Designing a minibinder against a DUF1573 domain

The binder covers a surface of strands and neighbouring loops on a DUF1573 domain-containing protein from Bacteroidota. It has 82 residues and meets this surface mainly with its second and third helices.

Target sequence: MINIVPGNNVDLSELPQIAFADTAFNFGRIAEGEKVKHTFEFTNNGNAPLLISRVEPSCGCTIAKDWSTAPYQPGESGVITIEFDSDKRPGHQKKTIDIITNAVPAVRRVYLEGDVAGPQTEH

Starting binder: GSEEEERLISKIVSEFLSKAKELLEEAKKEGDEEAKEKAFEYILSEAALRANSIAKNEGNAYLQERLTVEFISAIYDFFKNN

All structures and binding effects here come from computer modelling, and none has been measured. Each round mutates the best binder so far, called the reference, and is compared with it.

1. Problem: Up, down or flat: how does Glu65His affect predicted binding? Solution: Up. On helix 3, histidine keeps the glutamate's contact with target Leu51 and also packs against and hydrogen-bonds to target Thr69. Binder Ser73 gains hydrogen bonds to target Ser53 and Arg54. These additions probably explain the gain, and His65 joins the reference.

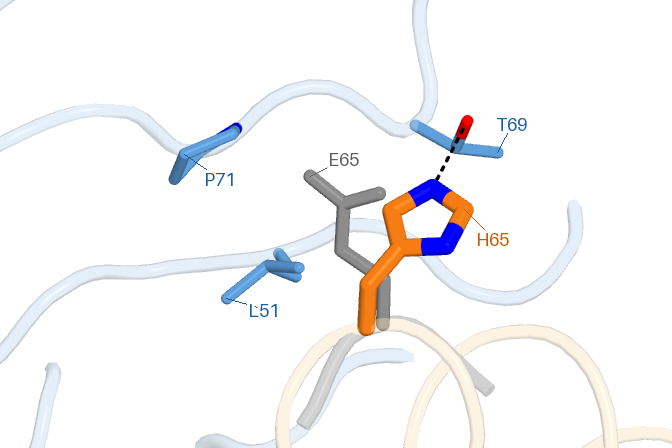
Glu65His near target Leu51, Thr69 and Pro71, with the old side chain gray, the new one orange and target residues blue. Here and below, any dashes link polar atoms that lie close in one sampled model; only those that persist from model to model count as bonds in the text.

2. Problem: Does Glu41Lys make the modelled association less stable? Solution: Yes. This helix 2 glutamate touches target Val107 and forms a salt bridge with target Arg109. Lysine puts a positive charge beside that arginine, presumably turning attraction into repulsion. Glu41 stays.

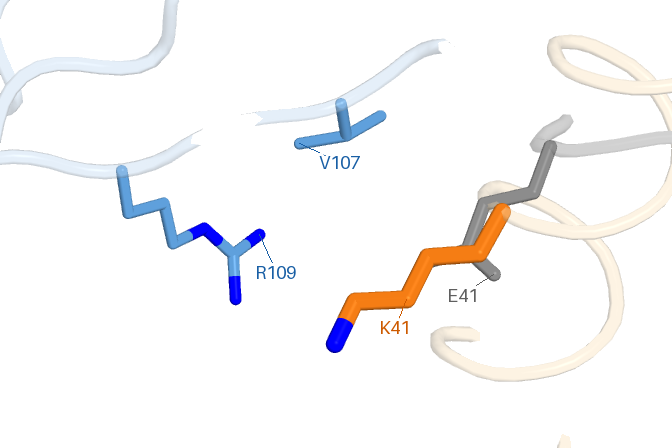
Glu41Lys near target Val107 and Arg109.

3. Problem: Does Ser45Glu improve predicted binding? Solution: No, it makes it far worse. The helix 2 serine hydrogen-bonds to the backbone of target Ala106. Glutamate loses that bond and lies against target Val104 and Pro105, probably a poor setting for a charge. Binder Thr68 and Ser73 also lose their backbone hydrogen bonds with target Ser53. The mutation is dropped.

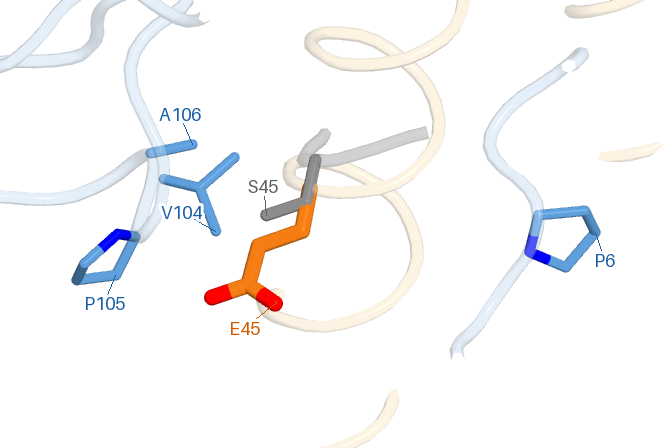
Ser45Glu near target Val104, Pro105 and Ala106.

4. Problem: What would you expect Ser45Asn to do to binding strength? Solution: Strengthen it, the model predicts. Asparagine preserves the bond to the target's Ala106 backbone and adds packing against target Val104. Unlike glutamate, it is neutral and can donate a hydrogen bond, which may be why it fits. Asn45 is carried forward.

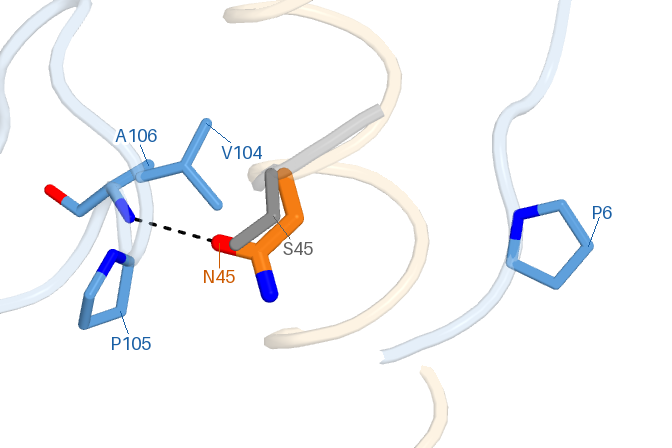
Ser45Asn near target Val104, Pro105 and Ala106.

5. Problem: Does Lys19Glu send predicted binding up, down or nowhere? Solution: Down. The helix 1 lysine has no steady contact, whereas glutamate packs against target Ile2 and Ile4 and hydrogen-bonds to their backbone. However, binder Phe40, Asn52 and His65 each lose an interaction, which may outweigh the gain. Lys19 stays.

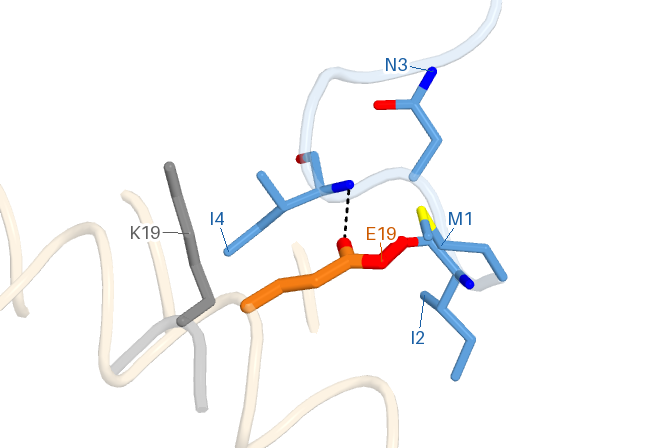
Lys19Glu near target Met1, Ile2, Asn3 and Ile4.

6. Problem: Does Ser10Ala destabilize the modelled complex? Solution: No, stability is about the same. Neither residue at this helix 1 position engages the target steadily, so the hydroxyl seems dispensable. The reference is unchanged.

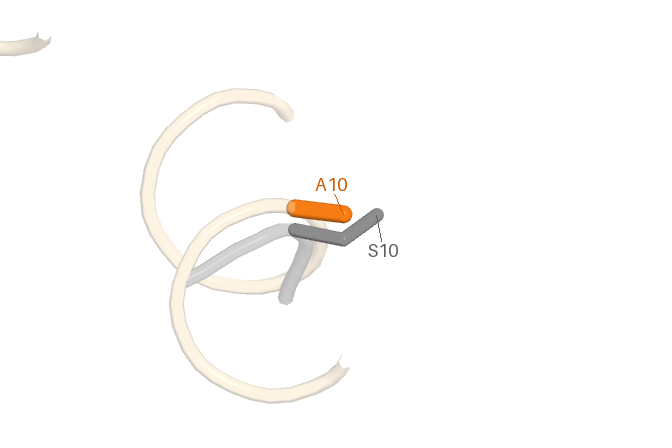
Ser10Ala, with no target residue near enough to draw.

7. Problem: Is Leu49Phe predicted to improve binding? Solution: No, it makes it worse. The helix 2 leucine rests against target Leu15 and Val104. Phenylalanine keeps both and reaches target Gly7, but binder Asn52 and Gln64 lose contact with target Pro16 and Pro49, respectively. The bulkier ring may shift the fit, and Leu49 stays.

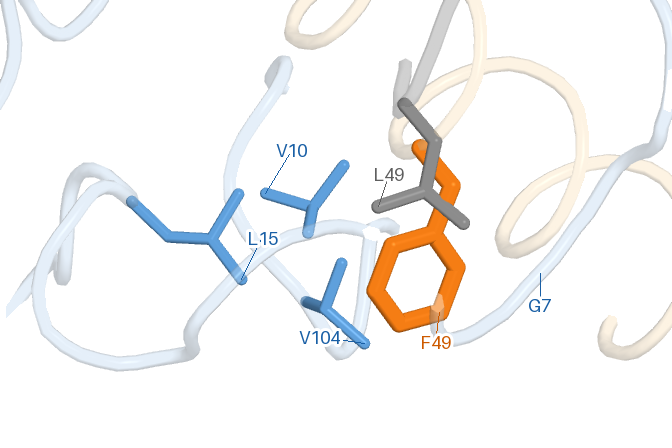
Leu49Phe near target Gly7, Val10, Leu15 and Val104.

8. Problem: What effect, if any, would you expect from Ala48Glu? Solution: Much weaker predicted binding. The helix 2 alanine sits against target Asn102, and with glutamate the model cannot place the binder reliably. There is probably too little room for a long, charged side chain. Ala48 stays.

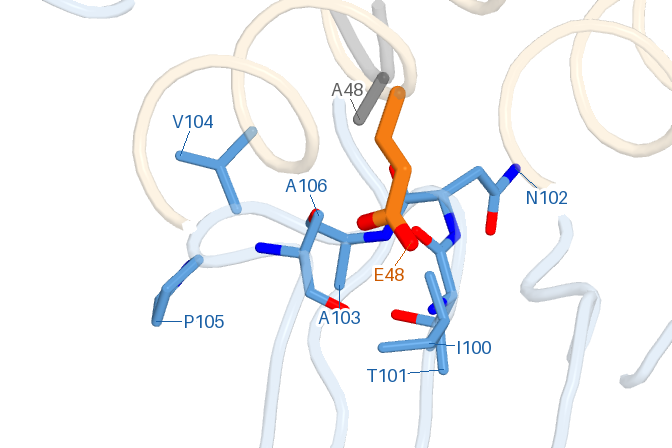
Ala48Glu laid onto the reference pose, near target Ile100, Asn102 and Val104.

9. Problem: Up, down or flat: what is the prediction for Arg50Lys? Solution: Flat. This helix 2 swap preserves the charge, and neither side chain has a lasting target contact. It is not adopted.

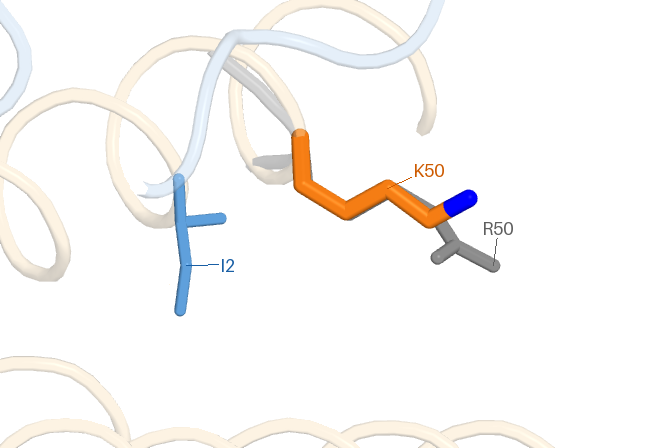
Arg50Lys near target Ile2.

10. Problem: Does Ser73Glu make the computed association less stable? Solution: Yes. The helix 3 serine has a backbone hydrogen bond with target Ser53 and another hydrogen bond with target Arg54. Glutamate forms a salt bridge with the arginine, but both binder positions 68 and 73 lose their bonds to target Ser53. The charge pair apparently cannot compensate, so Ser73 stays.

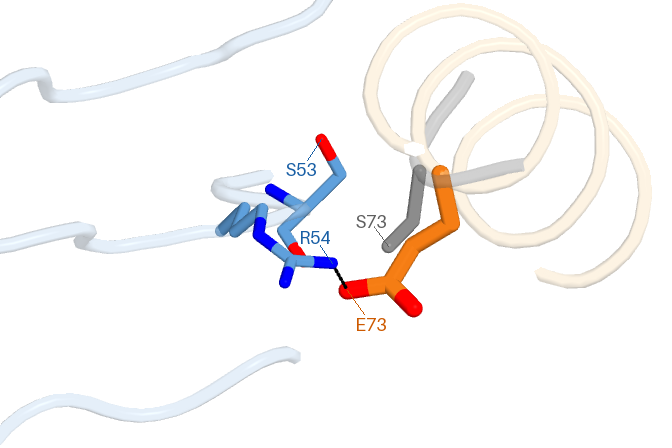
Ser73Glu near target Ser53 and Arg54.

11. Problem: Does Glu37Ile + Glu41Asn + Leu44Val + Lys56Asn improve predicted binding? Solution: No, it makes it far worse, leaving the binder's position uncertain. These helix 2 mutations remove the salt bridges from both glutamates to target Arg109 and from the lysine to target Glu14. They also shorten a leucine that only grazes target Ala106 and Val107. Lost charge pairing is a plausible cause, though no single mutation can be blamed. All are dropped.

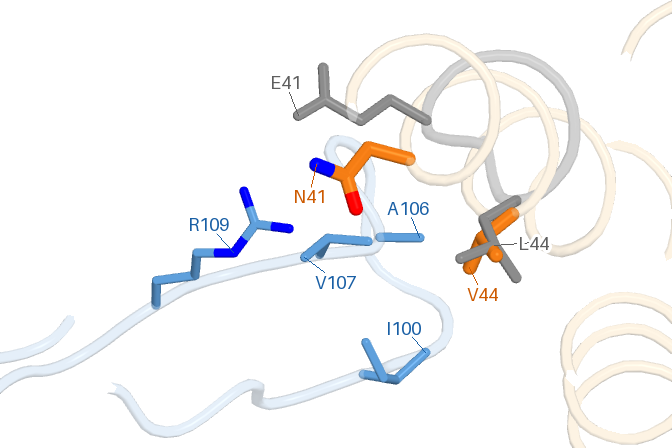
Glu41Asn + Leu44Val laid onto the reference pose, near target Ile100, Ala106, Val107 and Arg109.

12. Problem: What would you expect Val69Ile to do to binding? Solution: Probably nothing, by the model's estimate. On helix 3, isoleucine touches target Thr69 as valine does, but lacks its backbone hydrogen bond with target Ser53. Binder His65 also loses its bond to target Thr69. The contacts do not explain why these losses cost so little. Val69 stays.

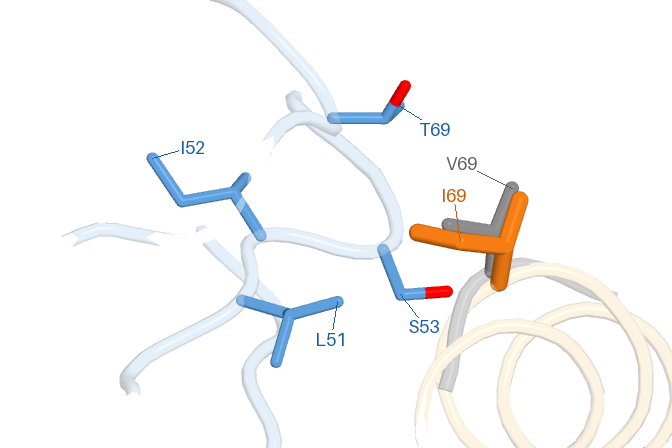
Val69Ile near target Leu51, Ile52, Ser53 and Thr69.

13. Problem: Does predicted binding rise, fall or hold with Thr68His? Solution: It rises. Both residues at this helix 3 position pack against target Leu51 and Asn102. Histidine trades a backbone hydrogen bond with target Ser53 for a bond to target Asn102, while binder Asn52 loses one to that same asparagine. Binder Glu46, Leu49 and Val69 gain packing, so the benefit may reflect a wider adjustment. His68 enters the reference.

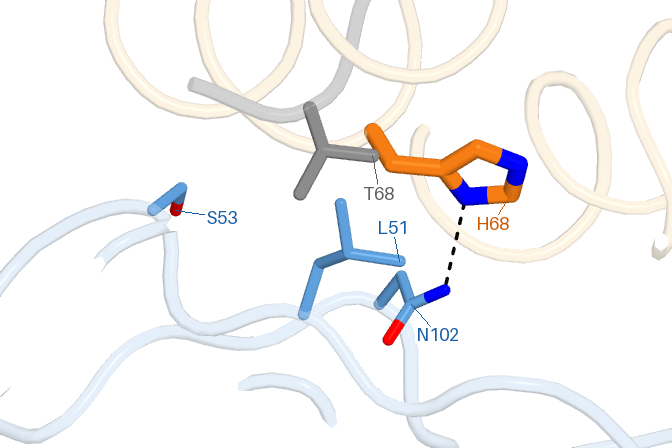
Thr68His near target Leu51, Ser53 and Asn102.

14. Problem: Does Leu44Met + Glu46Asn + Ile72Leu + Tyr76Phe make the modelled association less stable? Solution: No, it becomes more stable. On helix 2, Met44 keeps target Val107 but lets go of Ile100, and position 46 moves from target Pro6 to Ile4. On helix 3, Leu72 retains target Ser53 and Asn102. Phe76 still lies against target Arg54, Glu56 and Ile100, without the tyrosine's packing and hydrogen bond to target Asp98. Binder Val69 and Ser73 regain backbone hydrogen bonds with target Ser53, which may help. Credit cannot be divided, and all four mutations are kept.

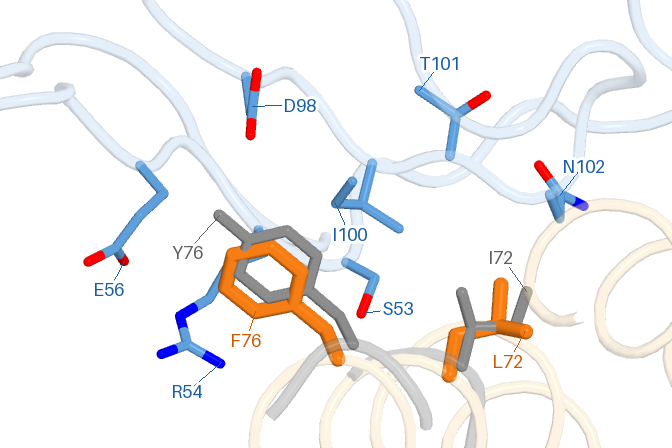
Ile72Leu + Tyr76Phe near target Ser53, Arg54, Glu56, Asp98, Ile100 and Asn102.

15. Problem: Does Asp77Glu improve predicted binding? Solution: No, it is roughly neutral. Either acid at this helix 3 position pairs with target Arg54, suggesting that the extra length matters little. Asp77 stays.

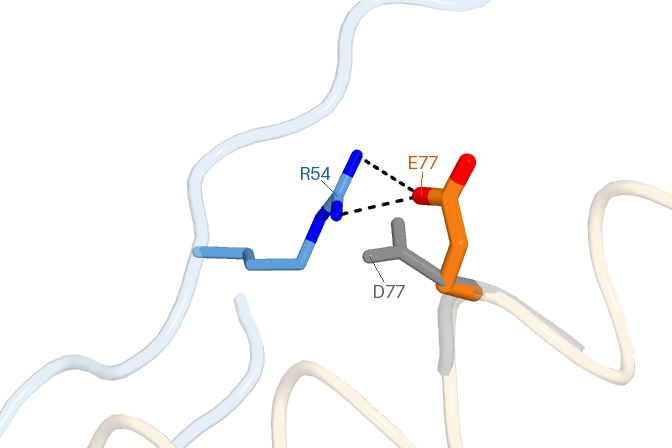
Asp77Glu near target Arg54.

16. Problem: How would you expect Leu72Asn to change binding strength? Solution: The model predicts severe weakening and finds no trustworthy arrangement of the complex. Leucine, like isoleucine before it, packs against target Ser53 and Asn102. Although these neighbours are polar, the spot seems to need hydrophobic bulk that asparagine lacks. Leu72 stays.

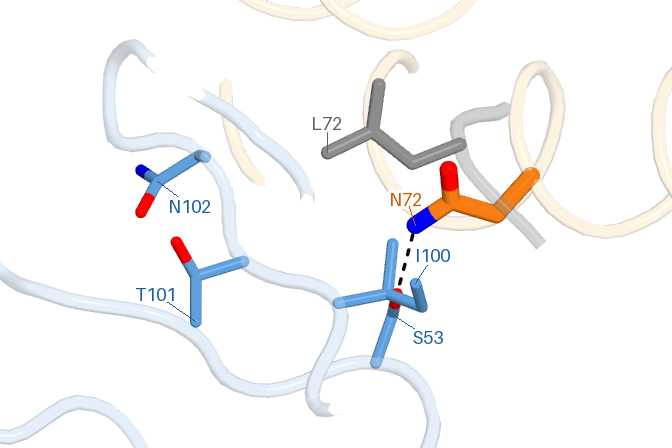
Leu72Asn near target Ser53, Ile100, Thr101 and Asn102.

17. Problem: Up, down or flat: how does the binder mutation Ser53Asn affect computed binding? Solution: Flat. The helix 2 serine only brushes target Val10, and asparagine finds no steady partner, so little appears to be at stake. The reference stands.

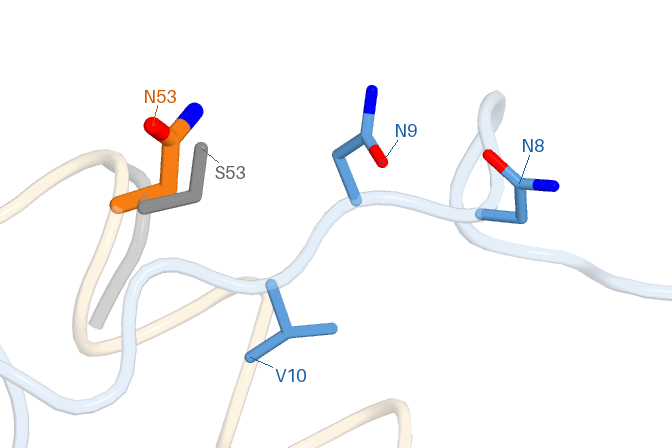
Binder Ser53Asn near target Asn8, Asn9 and Val10.

18. Problem: Does Phe40Tyr make the predicted association less stable? Solution: Yes, far less, and the binder can no longer be positioned with confidence. The helix 2 phenylalanine packs against target Val107. An added hydroxyl may crowd the site or be buried without a partner, though no reliable structure confirms this. Phe40 stays.

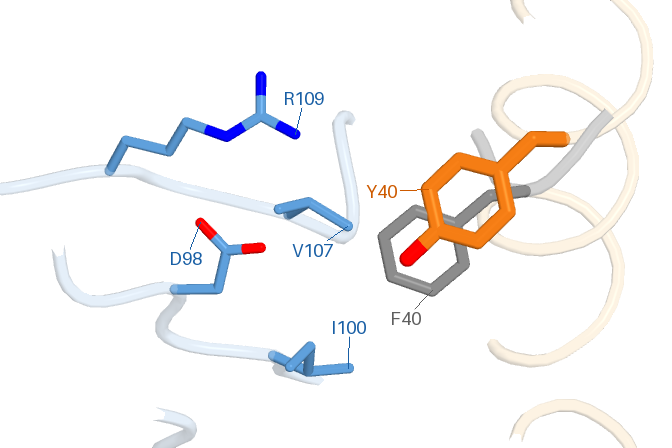
Phe40Tyr near target Asp98, Ile100, Val107 and Arg109.

The best design is the reference from round 14, which combines Leu44Met + Ser45Asn + Glu46Asn + Glu65His + Thr68His + Ile72Leu + Tyr76Phe. Its predicted binding is far better than the starting binder's, and its interface is modelled with confidence.

Final binder: GSEEEERLISKIVSEFLSKAKELLEEAKKEGDEEAKEKAFEYIMNNAALRANSIAKNEGNAYLQHRLHVEFLSAIFDFFKNN

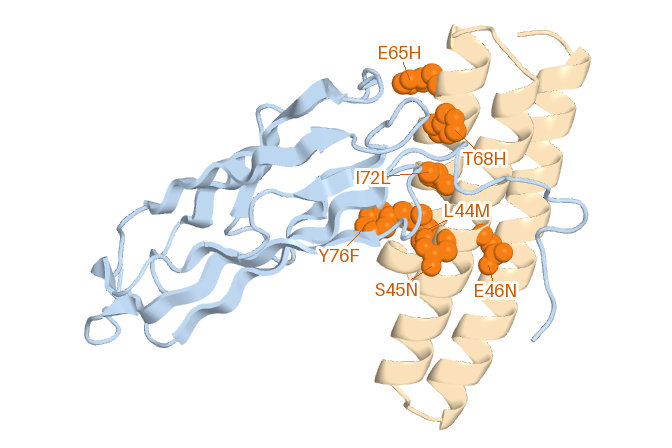
The final complex, with the target pale blue, the binder pale orange and side chains that differ from the start as orange spheres.

So what does this target want? On binder helix 2, the predictions favor phenylalanine at 40 against target Val107, small alanine at 48 against target Asn102, and leucine at 49 against target Leu15 and Val104. At 45, they favor asparagine, which bonds to the target's Ala106 backbone while touching its Val104.

On helix 3, they favor histidine at 68 bonding to target Asn102, an aliphatic side chain at 72, and serine at 73 beside target Ser53 and Arg54. An aromatic ring at 76 covers target Ile100 throughout. His65 helps when introduced, although it has no steady contact in the final model.

Complementary charges surround these contacts: binder Glu37 meets target Arg109, binder Lys56 meets target Glu14, binder Lys80 meets target Glu56, and either acid at 77 meets target Arg54. The predictions argue against a positive charge at binder position 41, glutamate at 19, 45, 48 or 73, tyrosine at 40, phenylalanine at 49, and asparagine at 72.